User: Which surface of PqqD, the bacterial peptide chaperone of pyrroloquinoline quinone biosynthesis, does this nanobody cover?

Target: MPILRRNPRLAWRDEPAARDRIVAALERGEPAGDEGWVLLIDGGQMHQLNLLAGEIWLLADGTRDEAAIAAELARRYDAPAEEIRADVEAFVADCLARGWLVAEDA

Starting nanobody: DVQLVESGGGLVQAGGSLRLSCAASGFTYRIVKDYWGRQAPGKGREWVSDIGARDGTTYYASSVKGRFTISRDNAKNTLYLQMNNLKPEDTALYYCVKLVAMTKFFNTFVWGQGTQVTVSS

In silico complex, binder last:
Amino acid sequence: MPILRRNPRLAWRDEPAARDRIVAALERGEPAGDEGWVLLIDGGQMHQLNLLAGEIWLLADGTRDEAAIAAELARRYDAPAEEIRADVEAFVADCLARGWLVAEDA
Amino acid sequence: DVQLVESGGGLVQAGGSLRLSCAASGFTYRIVKDYWGRQAPGKGREWVSDIGARDGTTYYASSVKGRFTISRDNAKNTLYLQMNNLKPEDTALYYCVKLVAMTKFFNTFVWGQGTQVTVSS
């Protein structure tokens, strides 16, 4: 399984205060599905990653393959492990296709 | 590649009016809202108004409701903000933002550099 790393040429940042606001809104039962906390700049566009995608993005730091990312998130979230694996697979595939993540054999 | 260019800003006396324009290029498909935002010197960004891409439903910040009107001309690919009864506290850099996509994982925005509005007393 290849190790996943963020493309070092992408500008990005996280916003932990925004993450805390999203989590607080969800705990109150409020919609927060279109808010995000990790910002990427690619080709003159800004992509605002939602809660789960931002978590995947931060875990793709050159130390984990896809399965390791999914396992870590399954420990962090009280959600079905199969749903987490499916979301991680879909987001990672999209990121690889866009060149946002790089897969390395090691 | 989508580019947004704002225009119509300037210096105006309190009580005056301005009409801002945001010309968009490179859009071939729209699925989401358009926004105007503003940023006063030394302050954070403030959402001002939005308009639905398909249904045209409009919303306004309480500080501008009744004074500002958002509109869109799809044939010209242009977003407008009519600003009436301007006040010194409306002084800001005004910018348009287009939310051009939403997926399960992220929202995609494009934005312009903004146009300065300065309201003197």

Advisor: It covers a strand, Q45 to L49, and the neighbouring helical surface around A53, D87, A90 and F91. In the binder's CDR3, F105, N107 and F109 pair backbone to backbone with target N50, Q48 and M46, while binder K104 forms a salt bridge with target D87. Numbering is sequential along each chain, without an antibody scheme. Every structure and binding effect here is computed rather than measured.

User: Take the best design so far as the template. Is the mutant with M102->R, N107->I and V110->Q an upgrade or a downgrade?

Advisor: Neither; the prediction is a sideways move, so the template stays. R102 gains a salt bridge with target D34. I107 trades a hydrogen bond to that residue's backbone for packing, and keeps its pairing with target Q48. Q110 only grazes the target, and binder F106 loses contact with target H47. Gains and losses may cancel.

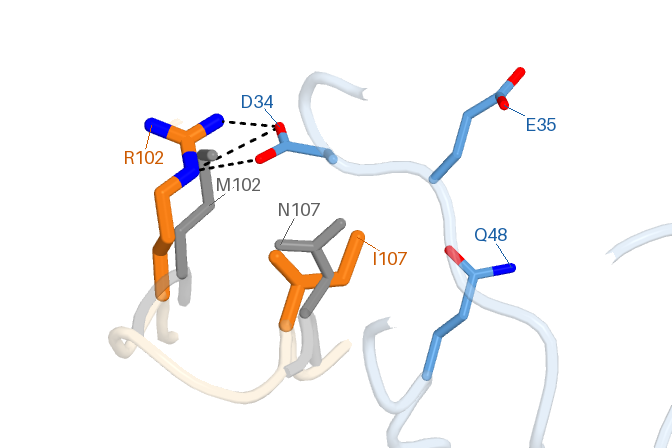
N107->I and M102->R near target D34, E35 and Q48, with old side chains gray, new ones orange and target residues blue. Here and below, any dashes link polar atoms that lie close in one sampled model; some don't hold up in repeat predictions, and the text doesn't count them.

User: In the model, do M102->N, T108->Y and V110->T tighten or loosen the complex?

Advisor: They loosen the modelled complex greatly, leaving no reliable placement. Template T108 hydrogen-bonds to target H47 and rests against Q45, whereas the other two positions hardly reach the target. Tyrosine may be too bulky there, though its effect is not isolated.

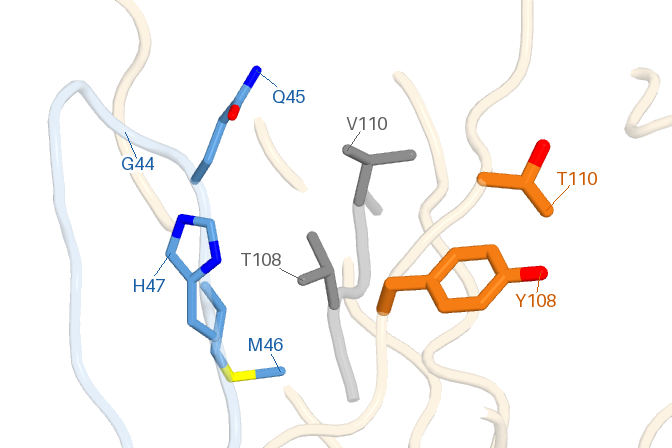
T108->Y and V110->T beside target G44 to H47.

User: Would you call the mutant with F105->M and T108->E a stronger or weaker binder?

Advisor: Neither; predicted binding is comparable, and the template stands. M105 keeps the backbone bond and lies against target L52, A53, D87 and F91, suggesting that methionine can cover much the same patch as the ring. E108 touches target H47 without the hydrogen bond, while binder R30 and V32 pick up target D34.

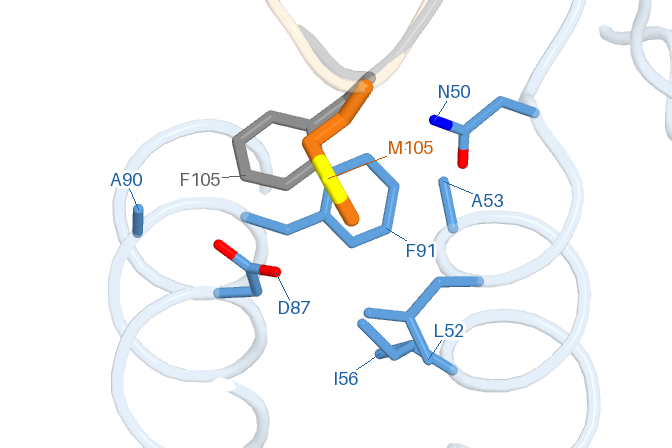
F105->M among target L52, A53, D87, A90 and F91.

User: Is F105->K with F109->L an upgrade or a downgrade?

Advisor: A large predicted downgrade, with no dependable structure to inspect. Template F105 sits against target A53, A90 and F91, where burying a charge is probably costly. The other replacement also removes a ring from target M46 and Q48.

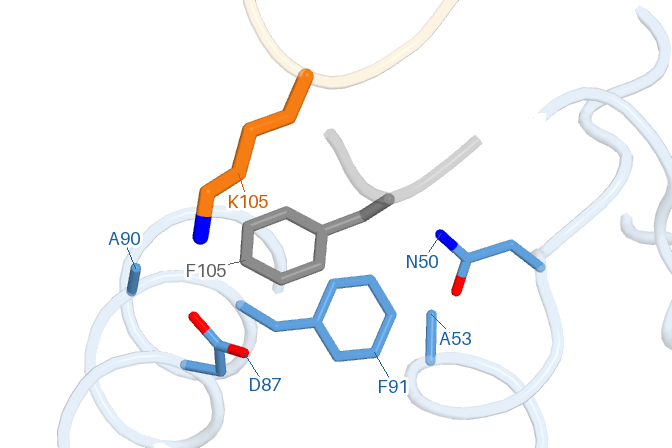
F105->K laid onto the template's pose, near target A53, D87, A90 and F91.

User: Do F105->N and T108->H tighten or loosen the complex?

Advisor: They loosen it sharply in the prediction, and the new contacts are uncertain. Small, polar asparagine seems a poor match for the nonpolar patch under binder F105, and histidine may not reproduce threonine's fit against target H47.

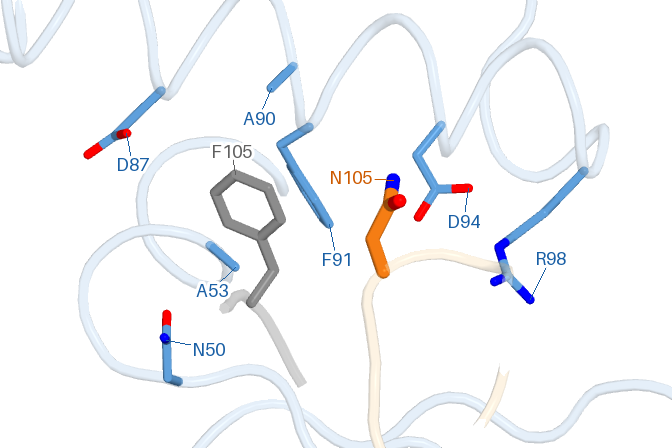
F105->N overlaid on the template's pose, with target N50, A53 and F91.

User: With N107->E and T108->N, is the binder stronger or weaker?

Advisor: Much weaker, by prediction, and it cannot be placed with confidence. Template N107 hydrogen-bonds to the backbone of target D34, so glutamate would bring negative charge to an acidic loop. Repulsion is plausible, as is disturbance of the neighbouring bond to target H47.

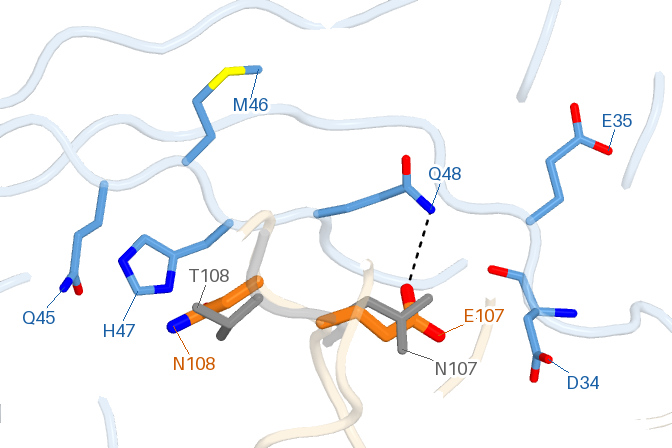
N107->E and T108->N near target D34, E35, H47 and Q48.

User: Are F105->R, F106->P and T108->N an upgrade or a downgrade?

Advisor: A steep computed downgrade, without a trustworthy pose. Proline removes the ring that lies against target H47, L49 and W100, and may distort the paired backbone on either side. Arginine puts charge on a largely nonpolar patch. Any of the three replacements could contribute.

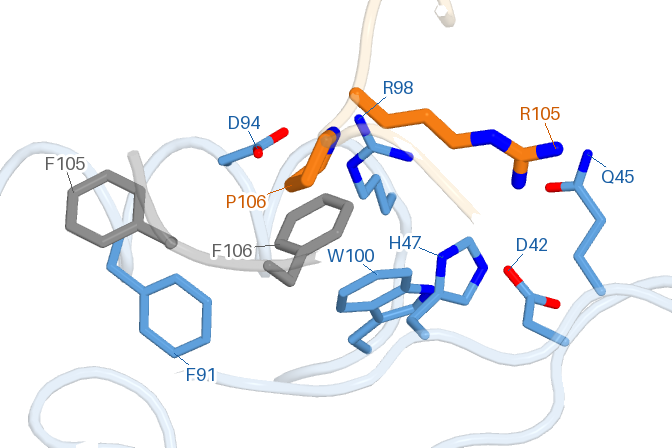
F106->P and F105->R laid onto the template's pose, near target H47, F91, D94 and W100.

User: Do F105->I and F106->W make the complex tighter or looser?

Advisor: Looser in the model, with the binding geometry unresolved. Both side chains remain hydrophobic, so shape probably matters too: isoleucine branches close to the backbone, and tryptophan needs more room than phenylalanine.

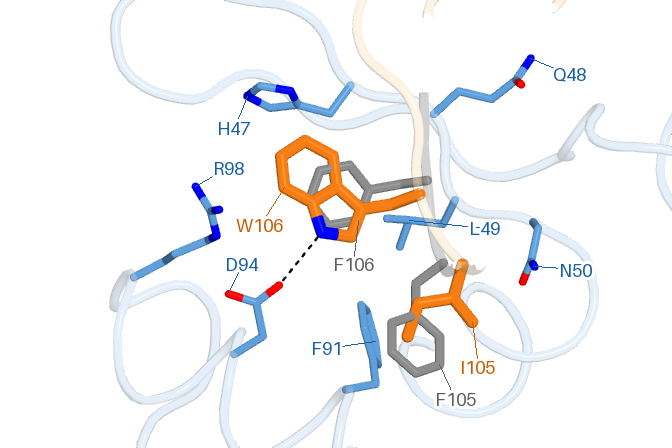
F106->W and F105->I beside target H47, L49, N50 and F91.

User: Would F105->W, N107->H and F109->G give a stronger or weaker binder?

Advisor: A far weaker one is predicted, and no clear arrangement emerges. Glycine strips away the side chain covering target M46 and makes a paired stretch of backbone more flexible. The two larger residues may also crowd their sites.

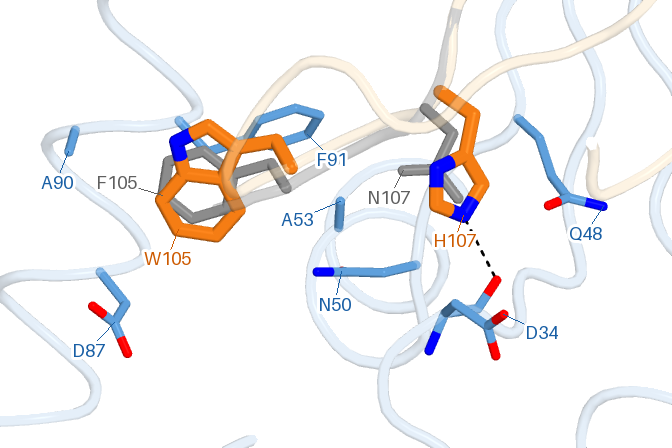
F105->W and N107->H near target D34, Q48, A53 and F91.

User: Is F105->H with N107->I an upgrade or a downgrade?

Advisor: A major downgrade in the prediction, too uncertain in pose to assign contacts. I107 is tolerated in the first mutant, albeit with different partners, so suspicion falls on H105. Its ring may be too polar for the surface around target A53 and F91.

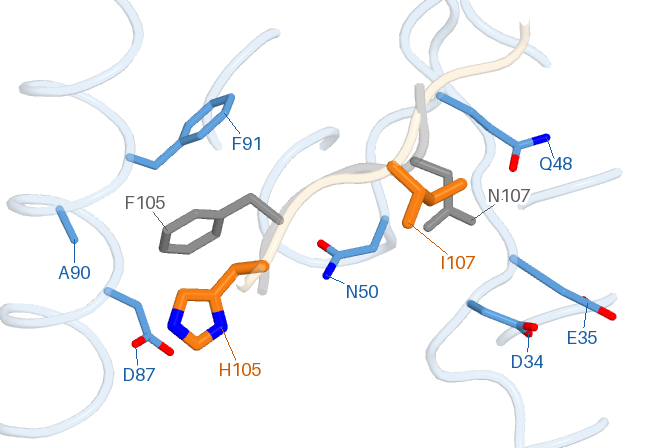
F105->H and N107->I overlaid on the template's pose, with target D34, Q48, D87 and F91.

User: Do T57->S and V100->I tighten or loosen the complex?

Advisor: They tighten the modelled complex, and this mutant becomes the template. I100 brushes target Q45, where valine has no steady contact, and position 57 in CDR2 has none with either residue. So faint a change in contacts does not explain the gain.

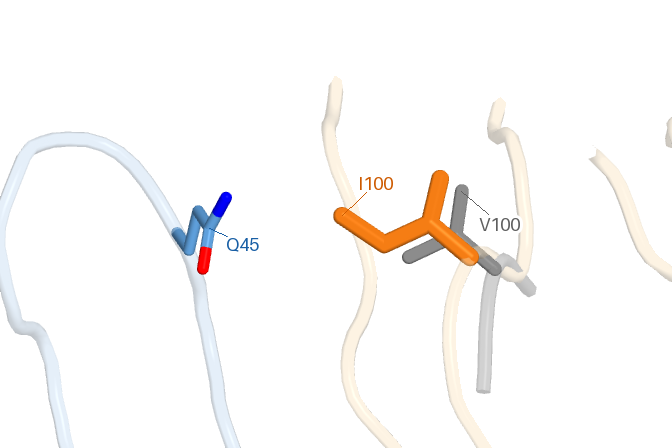
V100->I beside target Q45.

User: On that template, do I100->N, F106->Y and F109->R make a stronger or weaker binder?

Advisor: Weaker, the model predicts, and the pose shifts. Y106 gains a hydrogen bond to target D94 but leaves H47 and R98. R109 bonds to the backbone of target M46 without packing against it, and N100 makes no steady contact. Binder T108 also loses its bond to target H47. New salt bridges from CDR1 apparently fail to offset the poorer fit along the strand.

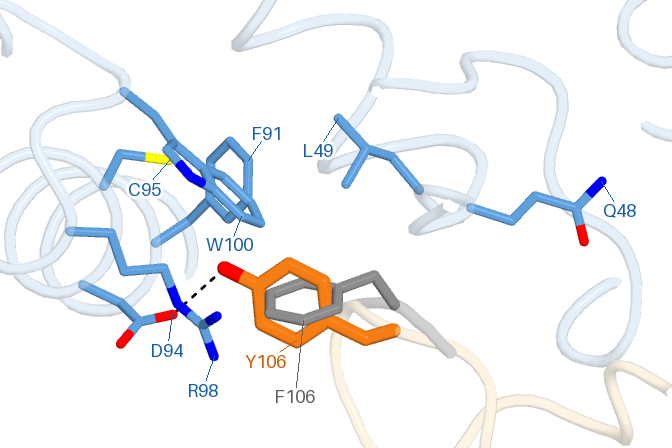
F106->Y among target L49, F91, D94 and W100.

User: Is the mutant with I100->L, N107->R and T108->Q an upgrade or a downgrade?

Advisor: A severe predicted downgrade, with no settled placement. In the template, N107 and T108 hydrogen-bond to target D34 and H47. Longer side chains may overshoot these partners, even though arginine's charge suits the acidic loop.

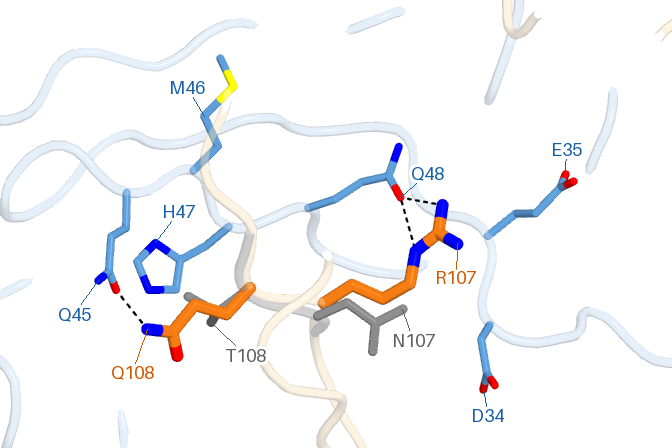
N107->R and T108->Q near target D34, E35, Q45 and H47.

User: Do I100->L, F106->L and F109->L tighten or loosen the complex?

Advisor: Neither; modelled binding is about the same, so the template is kept. L106 retains target H47 and W100 but loses L49, F91 and R98. L109 preserves both packing and backbone pairing with target M46, while L100 has no steady contact. Binder R30 and V32 engage target D34, perhaps compensating. This tolerance of L109 points to K105 as the likelier problem in their earlier pairing.

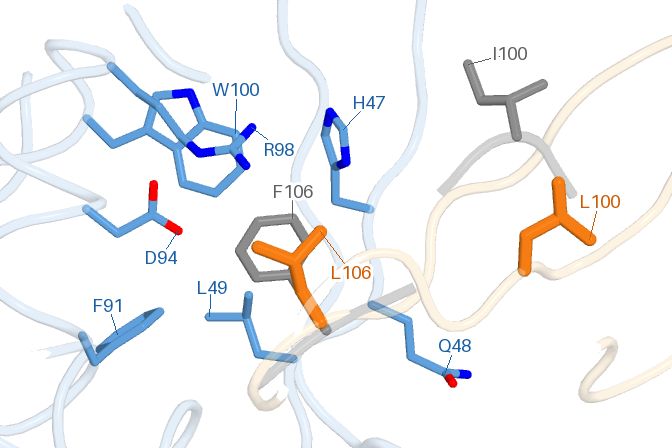
F106->L and I100->L with target H47, L49, F91 and W100.

User: Would D55->R with I100->V bind more strongly or more weakly?

Advisor: More weakly, according to the prediction. Position 55 has no steady target contact before or after, and valine skims target Q45 much as isoleucine does. Binder Y29 loses a hydrogen bond to that glutamine, but otherwise the contacts explain little.

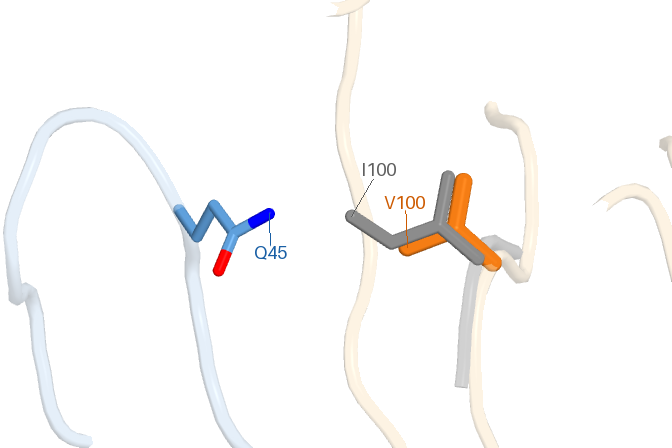
I100->V beside target Q45.

User: Is G52->S with D55->R an upgrade or a downgrade?

Advisor: Neither; it is a computed sideways move and is not carried forward. Neither CDR2 position holds a target contact in either design. Since R55 is tolerated here, the previous loss may stem from giving up I100.

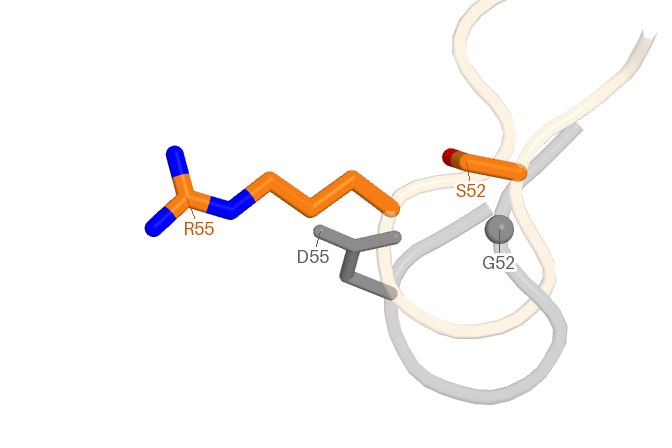
G52->S and D55->R, with no target residue close enough to draw.

User: Do K33->R, D55->R and T103->S tighten or loosen the complex?

Advisor: They tighten it greatly in the model, making this mutant the template. R33 in CDR1 forms a salt bridge with target E35, where lysine has no steady contact. R55 just reaches target E30, and position 103 still has no lasting partner. Binder R30 and V32 engage target D34, and binder L99 meets target Q48, although some contacts with target Q45 and F91 go. Better charge matching with the acidic loop is a plausible cause, but no single replacement can take the credit.

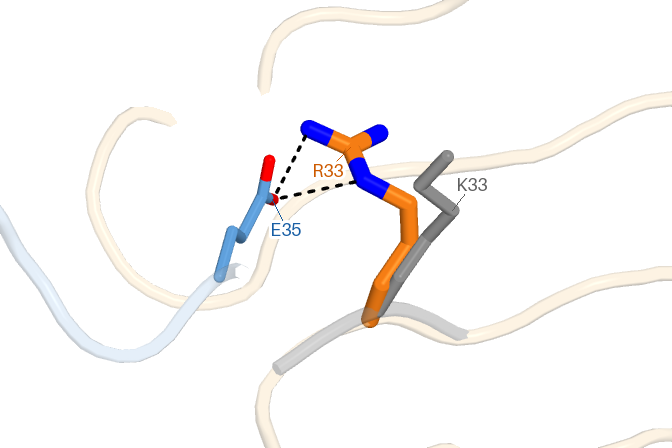
K33->R near target E35, with the old binder laid onto the new pose.

User: Which design is best overall?

Advisor: The one carrying K33->R, D55->R, T57->S, V100->I and T103->S. It is predicted to bind far better than the start, with a confidently modelled interface.

Final nanobody: DVQLVESGGGLVQAGGSLRLSCAASGFTYRIVRDYWGRQAPGKGREWVSDIGARRGSTYYASSVKGRFTISRDNAKNTLYLQMNNLKPEDTALYYCVKLIAMSKFFNTFVWGQGTQVTVSS

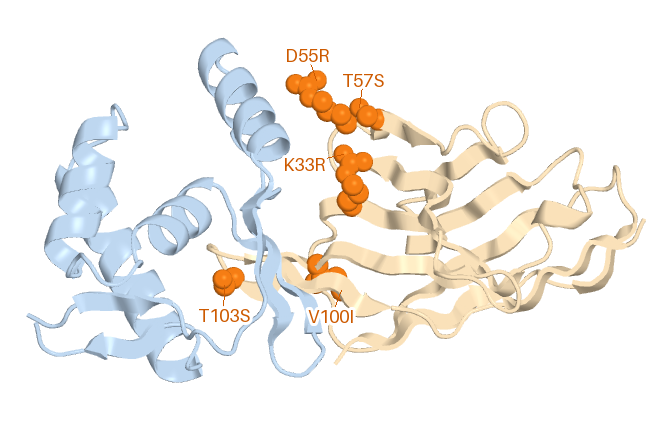
The whole final complex, with the target pale blue, the binder pale orange and side chains that differ from the start as orange spheres.

User: What does this target want from a binder?

Advisor: The predictions favor a CDR3 whose backbone pairs with target M46, Q48 and N50, supported by hydrophobic side chains at binder positions 105, 106 and 109. Phenylalanine suits all three, while methionine at 105 and leucine at 106 and 109 are tolerated in the combinations tried. Compact N107 and T108 supply hydrogen bonds, though neither is indispensable, and K104 pairs with target D87.

Around that core, they favor binder R30 and R33 facing target D34 and E35, nonpolar packing from binder V32 and L99, and probably isoleucine at 100. They disfavor mutants with charged or polar residues at 105, proline or tryptophan at 106, long charged side chains at 107, rings at 108, or glycine or arginine at 109. Each of those warnings is inferred from replacements made together.